Client: One loop of my target, a heavy-metal-associated domain-containing protein from Flavobacteriaceae, carries a lysine that both chains of my antibody Fv reach.
Target: MSFLSENVIPGNYGKKFTTDAKHPDEFKQIEENLMKLDGVKDVMFENGSKPTVFVIHTNKVVTVKAIEDKVKELELHAVPTGPFFPLA
Starting design: VH: DVQLQESGPGLVKPSQSLSLTCTVTGYSITSGDDWNWIRQFPGNKLEWMGYIDYDGDTSYNPSLKSRISITRDTSKNQFFLQLNSVTTEDTATYYCAILDFVSSYWGQGTLVTVSA VL: DIVLTQSPTIMSVSPGEKVTLTCSASSSAENALFYWYQQKPGSSPKVWIYSTSYLASGVPARFSGSGSGTSYSLTISSMEAEDAASYFCLQWNDDIYTFGGGTKLELK

Co-folded model of the target and the binder:
């Protein structure tokens, strides 16, 4: 499926990202800022991972660029990793 | 601006321990980041040896795990490498470094020769 | 342990030619990050490409990165003299960093 490329996340899908955020306050800032995007359902950080990993779940289409830009507003970085996965 | 500077003996005999110091200025080692030791062998191959993070937790290259120890002195803003039971194969330029998500910061490097 | 294999060890390329450098991992990891570092003689290595395909600040647009699983590449669309350097791949996974053996890129 060409629309399942790394540029676009379908609605009702999950996608992992890695980030240079290391402090819980940064995790909260990322979550809060990403929740402002239309189509982001929730954001979950994996405990103790290095590099830090968070998962976004969608209920509408969201671009990878929109996620990256929102994290950049906090002077942090995030990059997509792993495959897309449908939500059950 | 953060700066890192390696120091220590340039010559070590086989079977002894190699000990190096990284002195950090311009940024506190307890404020963030992972504080790495990396070496570059003759012939240019690079090897990540390990780090100590800002909380004092360590991660080591599995190939060195039995011989390596990384520690720190936060009051002096320094971190240290100890490599035990060295052989001539440990001859290399040793760097301390920060390996950031999008960039890196390295010391000048210090040559350590292991020779009888 | 993960091994990153870069071959050839030395590559000579004429100005204007396309360059492809490769890095093979001994196994694949879901959350691993792949980097390319550039090192010129007398200088420390610096991040050139992070997370497979993202150019570090100041890297010319003629560079690109790609790959997945166990196979990764760095491409220069048109070789320039300033691109002559050693290039190392690096994997960051589960608190472990692993460097490839490096490829020295020379200008013919």
């Amino acid at each position: 499926m060409s629309f399942l490329s790394e540029n676009v996340i379908p609605g009702n899908y999950g996608k992992k990202f890695t980030t240079d955020a290391k402090h819980p306050d940064e995790f909260k800032q990322i979550e809060e800022n990403l929740m402002k995007l239309d189509g982001v359902k929730d954001v979950m950080f994996e405990n103790g991972s290095k590099p830090t990993v968070f998962v976004i779940h969608t209920n509408k289409v969201v671009t990878v660029k929109a996620i990256e830009d929102k994290v950049k507003e906090l002077e942090l970085h995030a990059v997509p990793t792993g495959p897309f996965f449908p939500l059950a | 601006d953060v700066q890192l500077q390696e120091s220590g003996p340039g010559l070590v005999k086989p079977s002894q321990s190699l000990s190096l110091t990284c002195t950090v200025t311009g940024y506190s080692i307890t404020s963030g980041d992972d504080w790495n030791w990396i070496r570059q062998f003759p012939g240019n191959k690079l090897e990540w040896m390990g780090y100590i993070d800002y909380d004092g937790d360590t991660s080591y290259n599995p190939s060195l795990k039995s011989r390596i120890s990384i520690t720190r002195d936060t009051s002096k803003n320094q971190f240290f490498l100890q490599l035990n039971s060295v052989t001539t194969e440990d001859t290399a330029t040793y760097y301390c470094a920060i390996l950031d998500f999008v960039s890196s910061y390295w010391g000048q490097g210090t040559l350590v020769t292991v020779s009888a | 342990d993960i091994v990153l294999t870069q071959s050839p060890t030395i590559m000579s390329v004429s100005p204007g030619e396309k360059v492809t450098l490769t890095c093979s991992a001994s196994s694949s990891a879901e959350n691993a990050l792949f980097y390319w570092y550039q090192q010129k003689p007398g200088s420390s290595p610096k991040v050139w490409i992070y997370s497979t395909s993202y150019l570090a600040s100041g890297v010319p647009a003629r560079f690109s990165g790609s790959g997945s699983g166990t196979s990764y590449s760095l491409t220069i669309s048109s070789m320039e003299a300033e691109d002559a350097a050693s290039y190392f791949c690096l994997q960051w996974n589960d608190d472990i960093y692993t460097f490839g053996g490096g490829t020295k890129l020379e200008l013919k």

Consultant: That is target Lys50, which forms salt bridges with heavy Asp34 and Asp53 and lies against light Trp92. Numbering runs sequentially along each chain. All structures and binding effects here are computed, not measured.

Client: What happens to binding with heavy Val102→Glu and light Asp95→Asn?

Consultant: It probably improves, and both mutations enter the working design. In CDR-L3, Asp95 only rests against target Lys50, whereas Asn95 hydrogen-bonds to its backbone and touches Ser49. In CDR-H3, Glu102 gives up valine's contact with target His77 and sits near the like-charged Glu75. The asparagine looks the likelier help, but neither is tested alone.

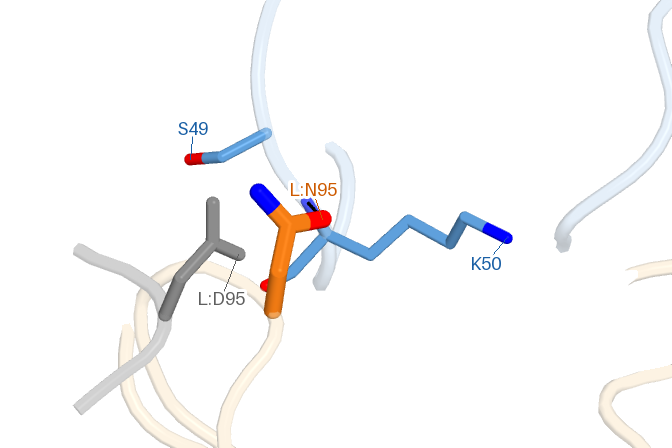
Light Asp95→Asn beside target Ser49 and Lys50, with the old side chain gray, the new one orange and target residues blue. Throughout, dashed lines are the polar contacts of just the one model drawn; some don't hold up in repeat predictions, and the text doesn't count them.

Client: Does binding rise after light Glu30→Ser?

Consultant: No, it is predicted to fall sharply, with no reliable pose. This CDR-L1 glutamate bonds to target Thr81 through its backbone, which serine could also do. Its charge may matter, since it pairs with target Lys16 in the starting design.

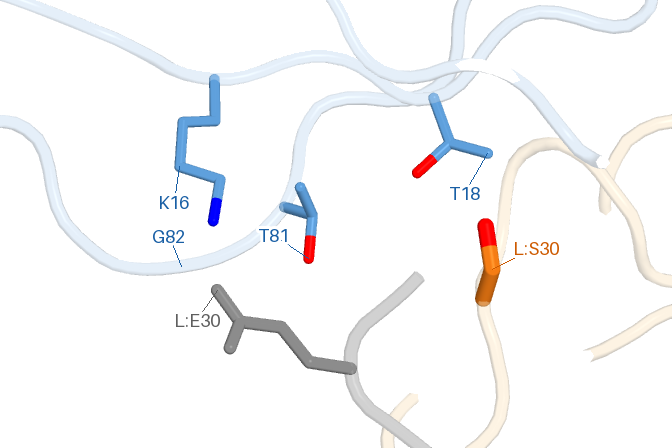
Light Glu30→Ser, overlaid on the earlier pose near target Lys16 and Thr81.

Client: Does light Tyr50→Arg compromise binding relative to the working design?

Consultant: No, it is a large predicted improvement and is kept. This framework tyrosine hydrogen-bonds to target His77 and lies against it. Arginine loses that bond but keeps the packing and adds a salt bridge to target Asp20, while light Ser51 also meets His77. Pairing with the acid plausibly explains the gain.

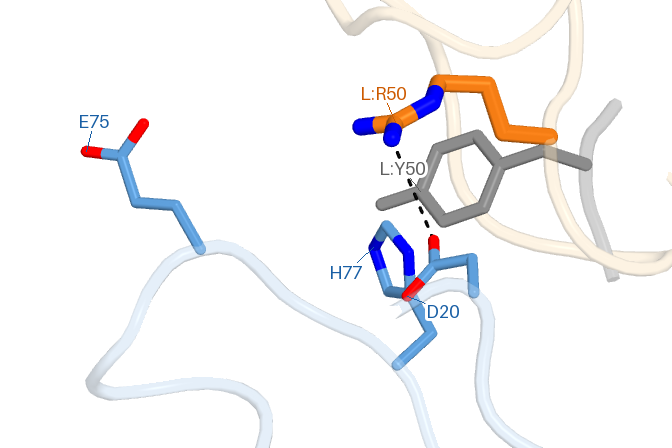
Light Tyr50→Arg with target Asp20, Glu75 and His77.

Client: Would light Asn95→Gly damage the interface?

Consultant: Yes, predicted binding suffers, so asparagine stays. Glycine retains the backbone-to-backbone bond with target Lys50 but loses the side-chain bond and the Ser49 contact. Heavy Asp33 and light Trp92 also let go of target Lys22, suggesting that the asparagine helps seat the wider interface.

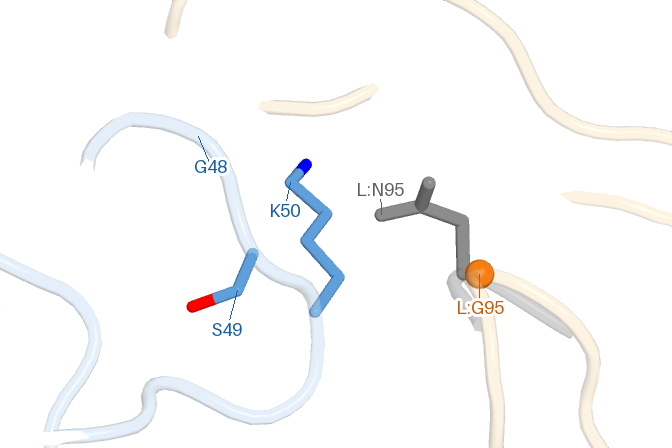
Light Asn95→Gly beside target Ser49 and Lys50.

Client: What's the verdict on light Glu30→Ile?

Consultant: Unfavorable: far weaker predicted binding. The complex cannot be placed with confidence, so the Thr81 contact cannot be followed. Neither a small polar nor a hydrophobic side chain replaces glutamate, which fits a need for its charge.

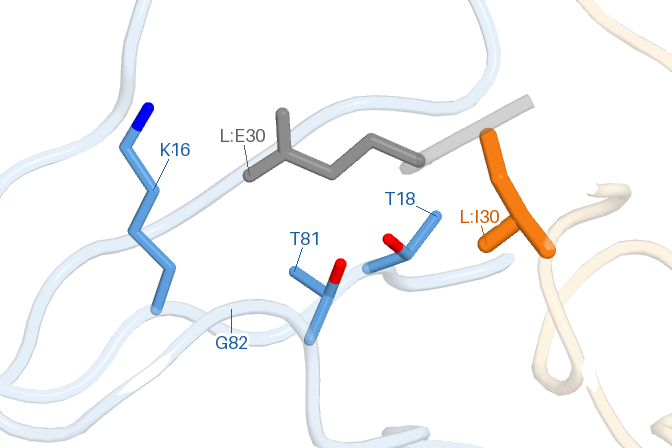
Light Glu30→Ile, superimposed on the earlier pose near target Lys16 and Thr81.

Client: How do you rate heavy Asp34→Ser with light Ser51→Tyr?

Consultant: Very harmful, the predictions say. In CDR-H1, Asp34 bridges target Lys22 and Lys50, while serine only grazes Lys22. In CDR-L2, Tyr51 extends beyond serine's His77 contact to Val79 and hydrogen-bonds to Asp20, but light Leu33 and Trp92 lose Asp20. Lost charge, crowding or both could be responsible.

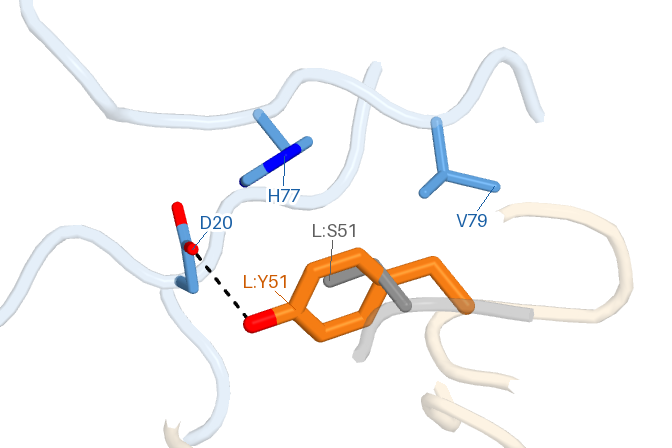
Light Ser51→Tyr with target Asp20, His77 and Val79.

Client: How does binding respond to heavy Asp34→Gly with light Leu33→Phe?

Consultant: It probably deteriorates badly, and no credible pose emerges. Glycine has no charge to offer the target lysines. Leu33, in CDR-L1, nestles among target Thr18, Asp20, Pro51 and Val79, where a ring may not fit. The blame cannot be divided.

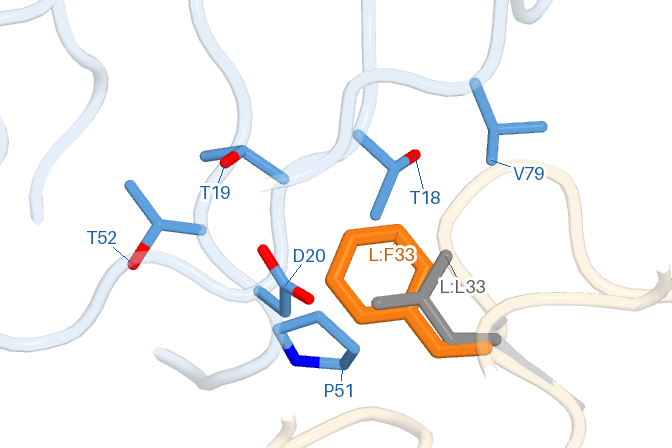
Light Leu33→Phe, overlaid on the earlier pose among target Thr18, Asp20, Pro51 and Val79.

Client: Does light Leu33→His, by itself, raise binding?

Consultant: No, predicted binding drops steeply, and the pose is again uncertain. With heavy Asp34 intact, this round shows that position 33 matters in its own right. A flat, polar ring presumably cannot match leucine's fit against target Pro51 and Val79.

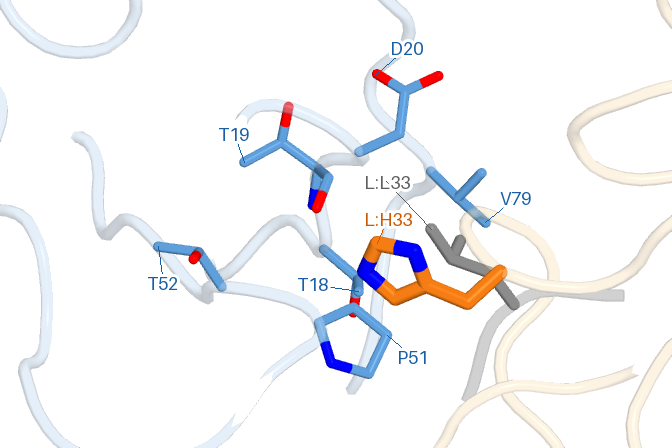
Light Leu33→His, placed on the earlier pose among target Thr18, Asp20, Pro51 and Val79.

Client: Is binding compromised by heavy Asp100→Gly?

Consultant: Yes, severely in the prediction, which finds no dependable pose. This CDR-H3 aspartate forms a salt bridge with target Lys22. Glycine removes the charge and may also loosen the loop.

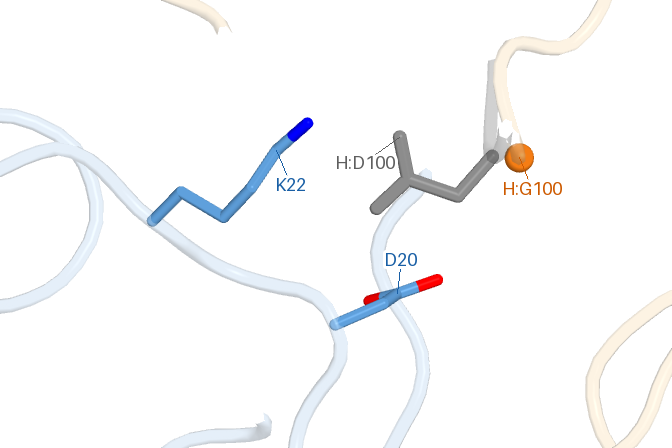
Heavy Asp100→Gly, overlaid on the earlier pose near target Asp20 and Lys22.

Client: Can you tell me whether light Ser51→His damages the interface?

Consultant: Yes, binding is expected to suffer greatly. Histidine trades serine's contact with target His77 for one with Asp20. Light Trp92 loses Asp20, heavy Asp100 ends up close to that like charge, and heavy Asp33 loses its bridge to Lys22. Extra bulk here seems to disturb the surrounding charge pairs.

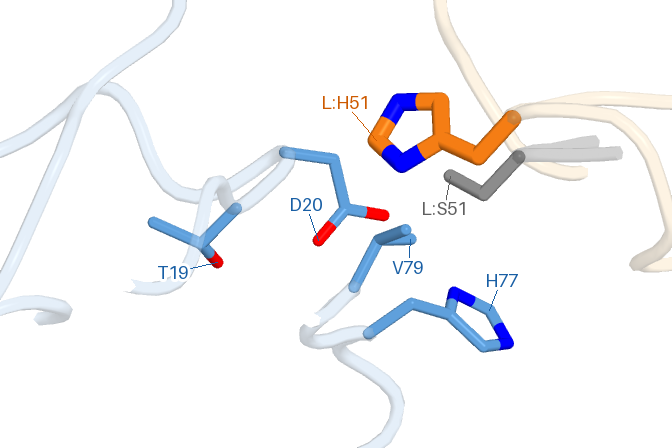
Light Ser51→His with target Asp20, His77 and Val79.

Client: And your verdict on heavy Asp34→Ser with heavy Tyr54→Arg?

Consultant: Unfavorable, with much weaker computed binding. In CDR-H2, Arg54 keeps tyrosine's packing on target His23 and adds a hydrogen bond. However, Ser34 holds neither target lysine, the pose shifts, and heavy Asp33 loses Lys22. Every variant lacking Asp34 fares badly, though each carries another mutation too.

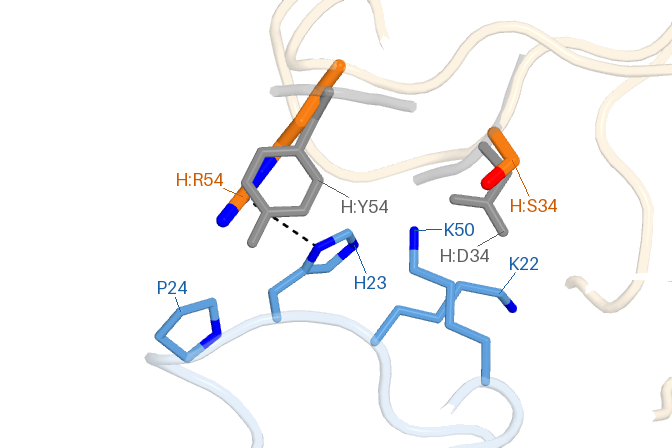
Heavy Tyr54→Arg and Asp34→Ser with target Lys22, His23 and Lys50.

Client: Rate heavy Asp100→Leu with light Ser51→Met.

Consultant: Most likely very harmful to predicted binding. Leu100 gives up the bridge to target Lys22 and finds no lasting contact. Met51 spreads beyond target His77 to Asp20, Ala78 and Val79, while light Leu33 loses Asp20 and Val79. Either could hurt, since both positions also respond badly to single mutations.

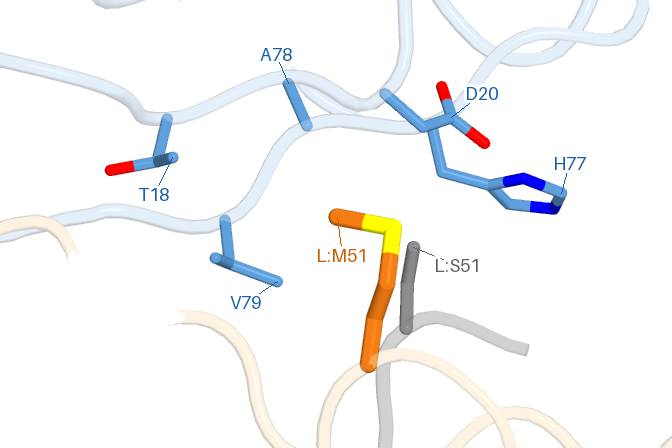
Light Ser51→Met with target Asp20, His77, Ala78 and Val79.

Client: What happens with light Tyr54→Phe and light Asn93→Tyr?

Consultant: Predicted binding deteriorates greatly. In CDR-L2, Phe54 lies against target Lys72 and His77 just as tyrosine does. Position 93, in CDR-L3, only brushes Lys50 and Pro51 either way. Heavy Asp33 and Asp100 both lose target Lys22, but the local contacts do not explain why.

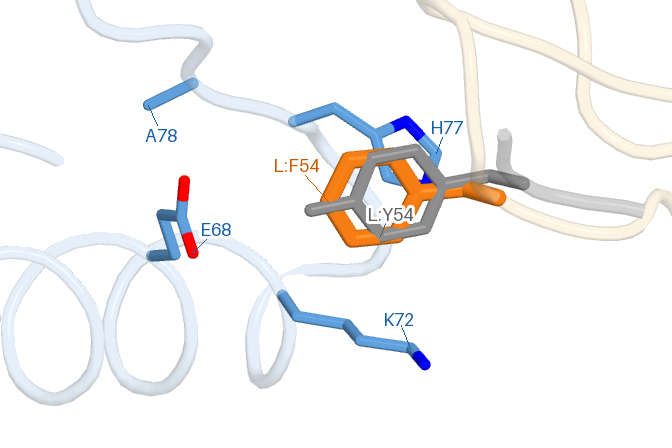
Light Tyr54→Phe with target Glu68, Lys72 and His77.

Client: Does binding rise after heavy Phe101→Leu and light Asn93→Asp?

Consultant: Yes, it is predicted to rise, and both join the working design. Phe101, in CDR-H3, touches the target at the start but by now has no stable contact, and neither does leucine. Asp93, like asparagine, only skims target Lys50 and Pro51. Its charge might favor the lysine, but the contacts leave the gain unexplained.

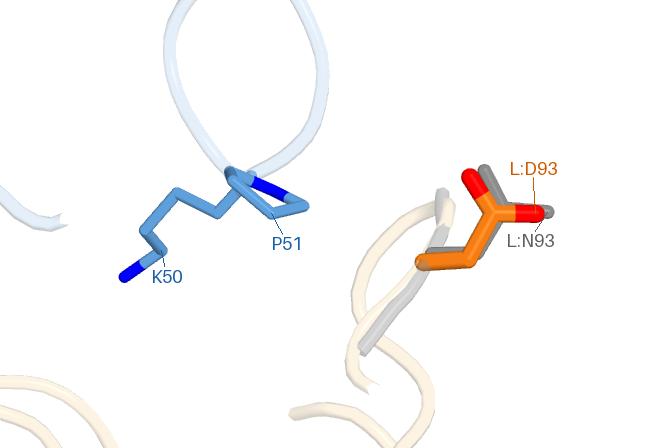
Light Asn93→Asp near target Lys50 and Pro51.

Client: Do light Leu33→Ile and light Asp93→Ser compromise binding?

Consultant: Yes, by a wide margin in the prediction, so both are dropped. Isoleucine keeps target Thr18, Asp20 and Pro51 but swaps Val79 for Thr19, and light Glu30 loses its bond to Thr81. Ser93 stays peripheral and removes a charge near Lys50. Altered branching may reposition CDR-L1, though neither mutation is isolated.

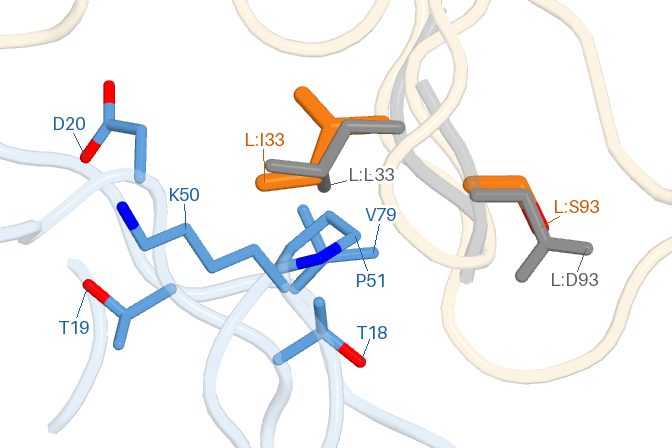
Light Leu33→Ile and Asp93→Ser with target Thr19, Lys50, Pro51 and Val79.

Client: Which design comes out best overall?

Consultant: The one carrying heavy Phe101→Leu and Val102→Glu with light Tyr50→Arg, Asn93→Asp and Asp95→Asn. It is predicted to bind far better than the start, with a confidently modelled interface.
Final design: VH: DVQLQESGPGLVKPSQSLSLTCTVTGYSITSGDDWNWIRQFPGNKLEWMGYIDYDGDTSYNPSLKSRISITRDTSKNQFFLQLNSVTTEDTATYYCAILDLESSYWGQGTLVTVSA VL: DIVLTQSPTIMSVSPGEKVTLTCSASSSAENALFYWYQQKPGSSPKVWIRSTSYLASGVPARFSGSGSGTSYSLTISSMEAEDAASYFCLQWDDNIYTFGGGTKLELK

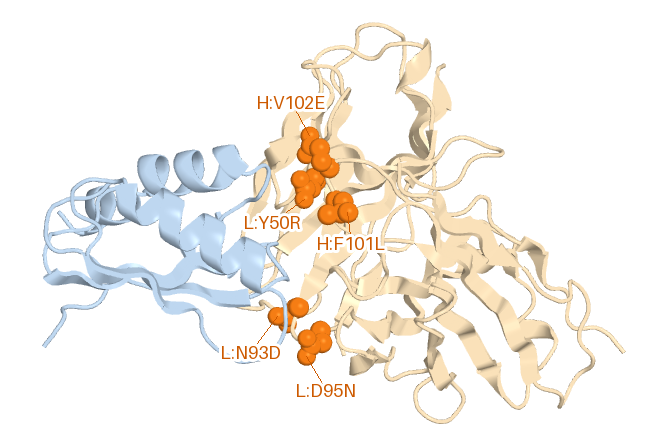
The whole final complex, with the target pale blue, the binder pale orange and side chains that differ from the start as orange spheres.

Client: So what does this target want from a binder?

Consultant: The predictions favor acids around target Lys22 and Lys50, supplied by heavy Asp33, Asp34, Asp53 and Asp100, and an arginine at light 50 facing target Asp20. In the light chain they also favor Leu33 and Trp92 against target Pro51, Asn95 bonding to the Lys50 backbone, Glu30 retained, and a small serine at 51.

They argue against stripping the acids at heavy 34, heavy 100 or light 30, reshaping light Leu33, cutting light 95 down to glycine, or enlarging light 51, where new contacts come with losses for the neighbors.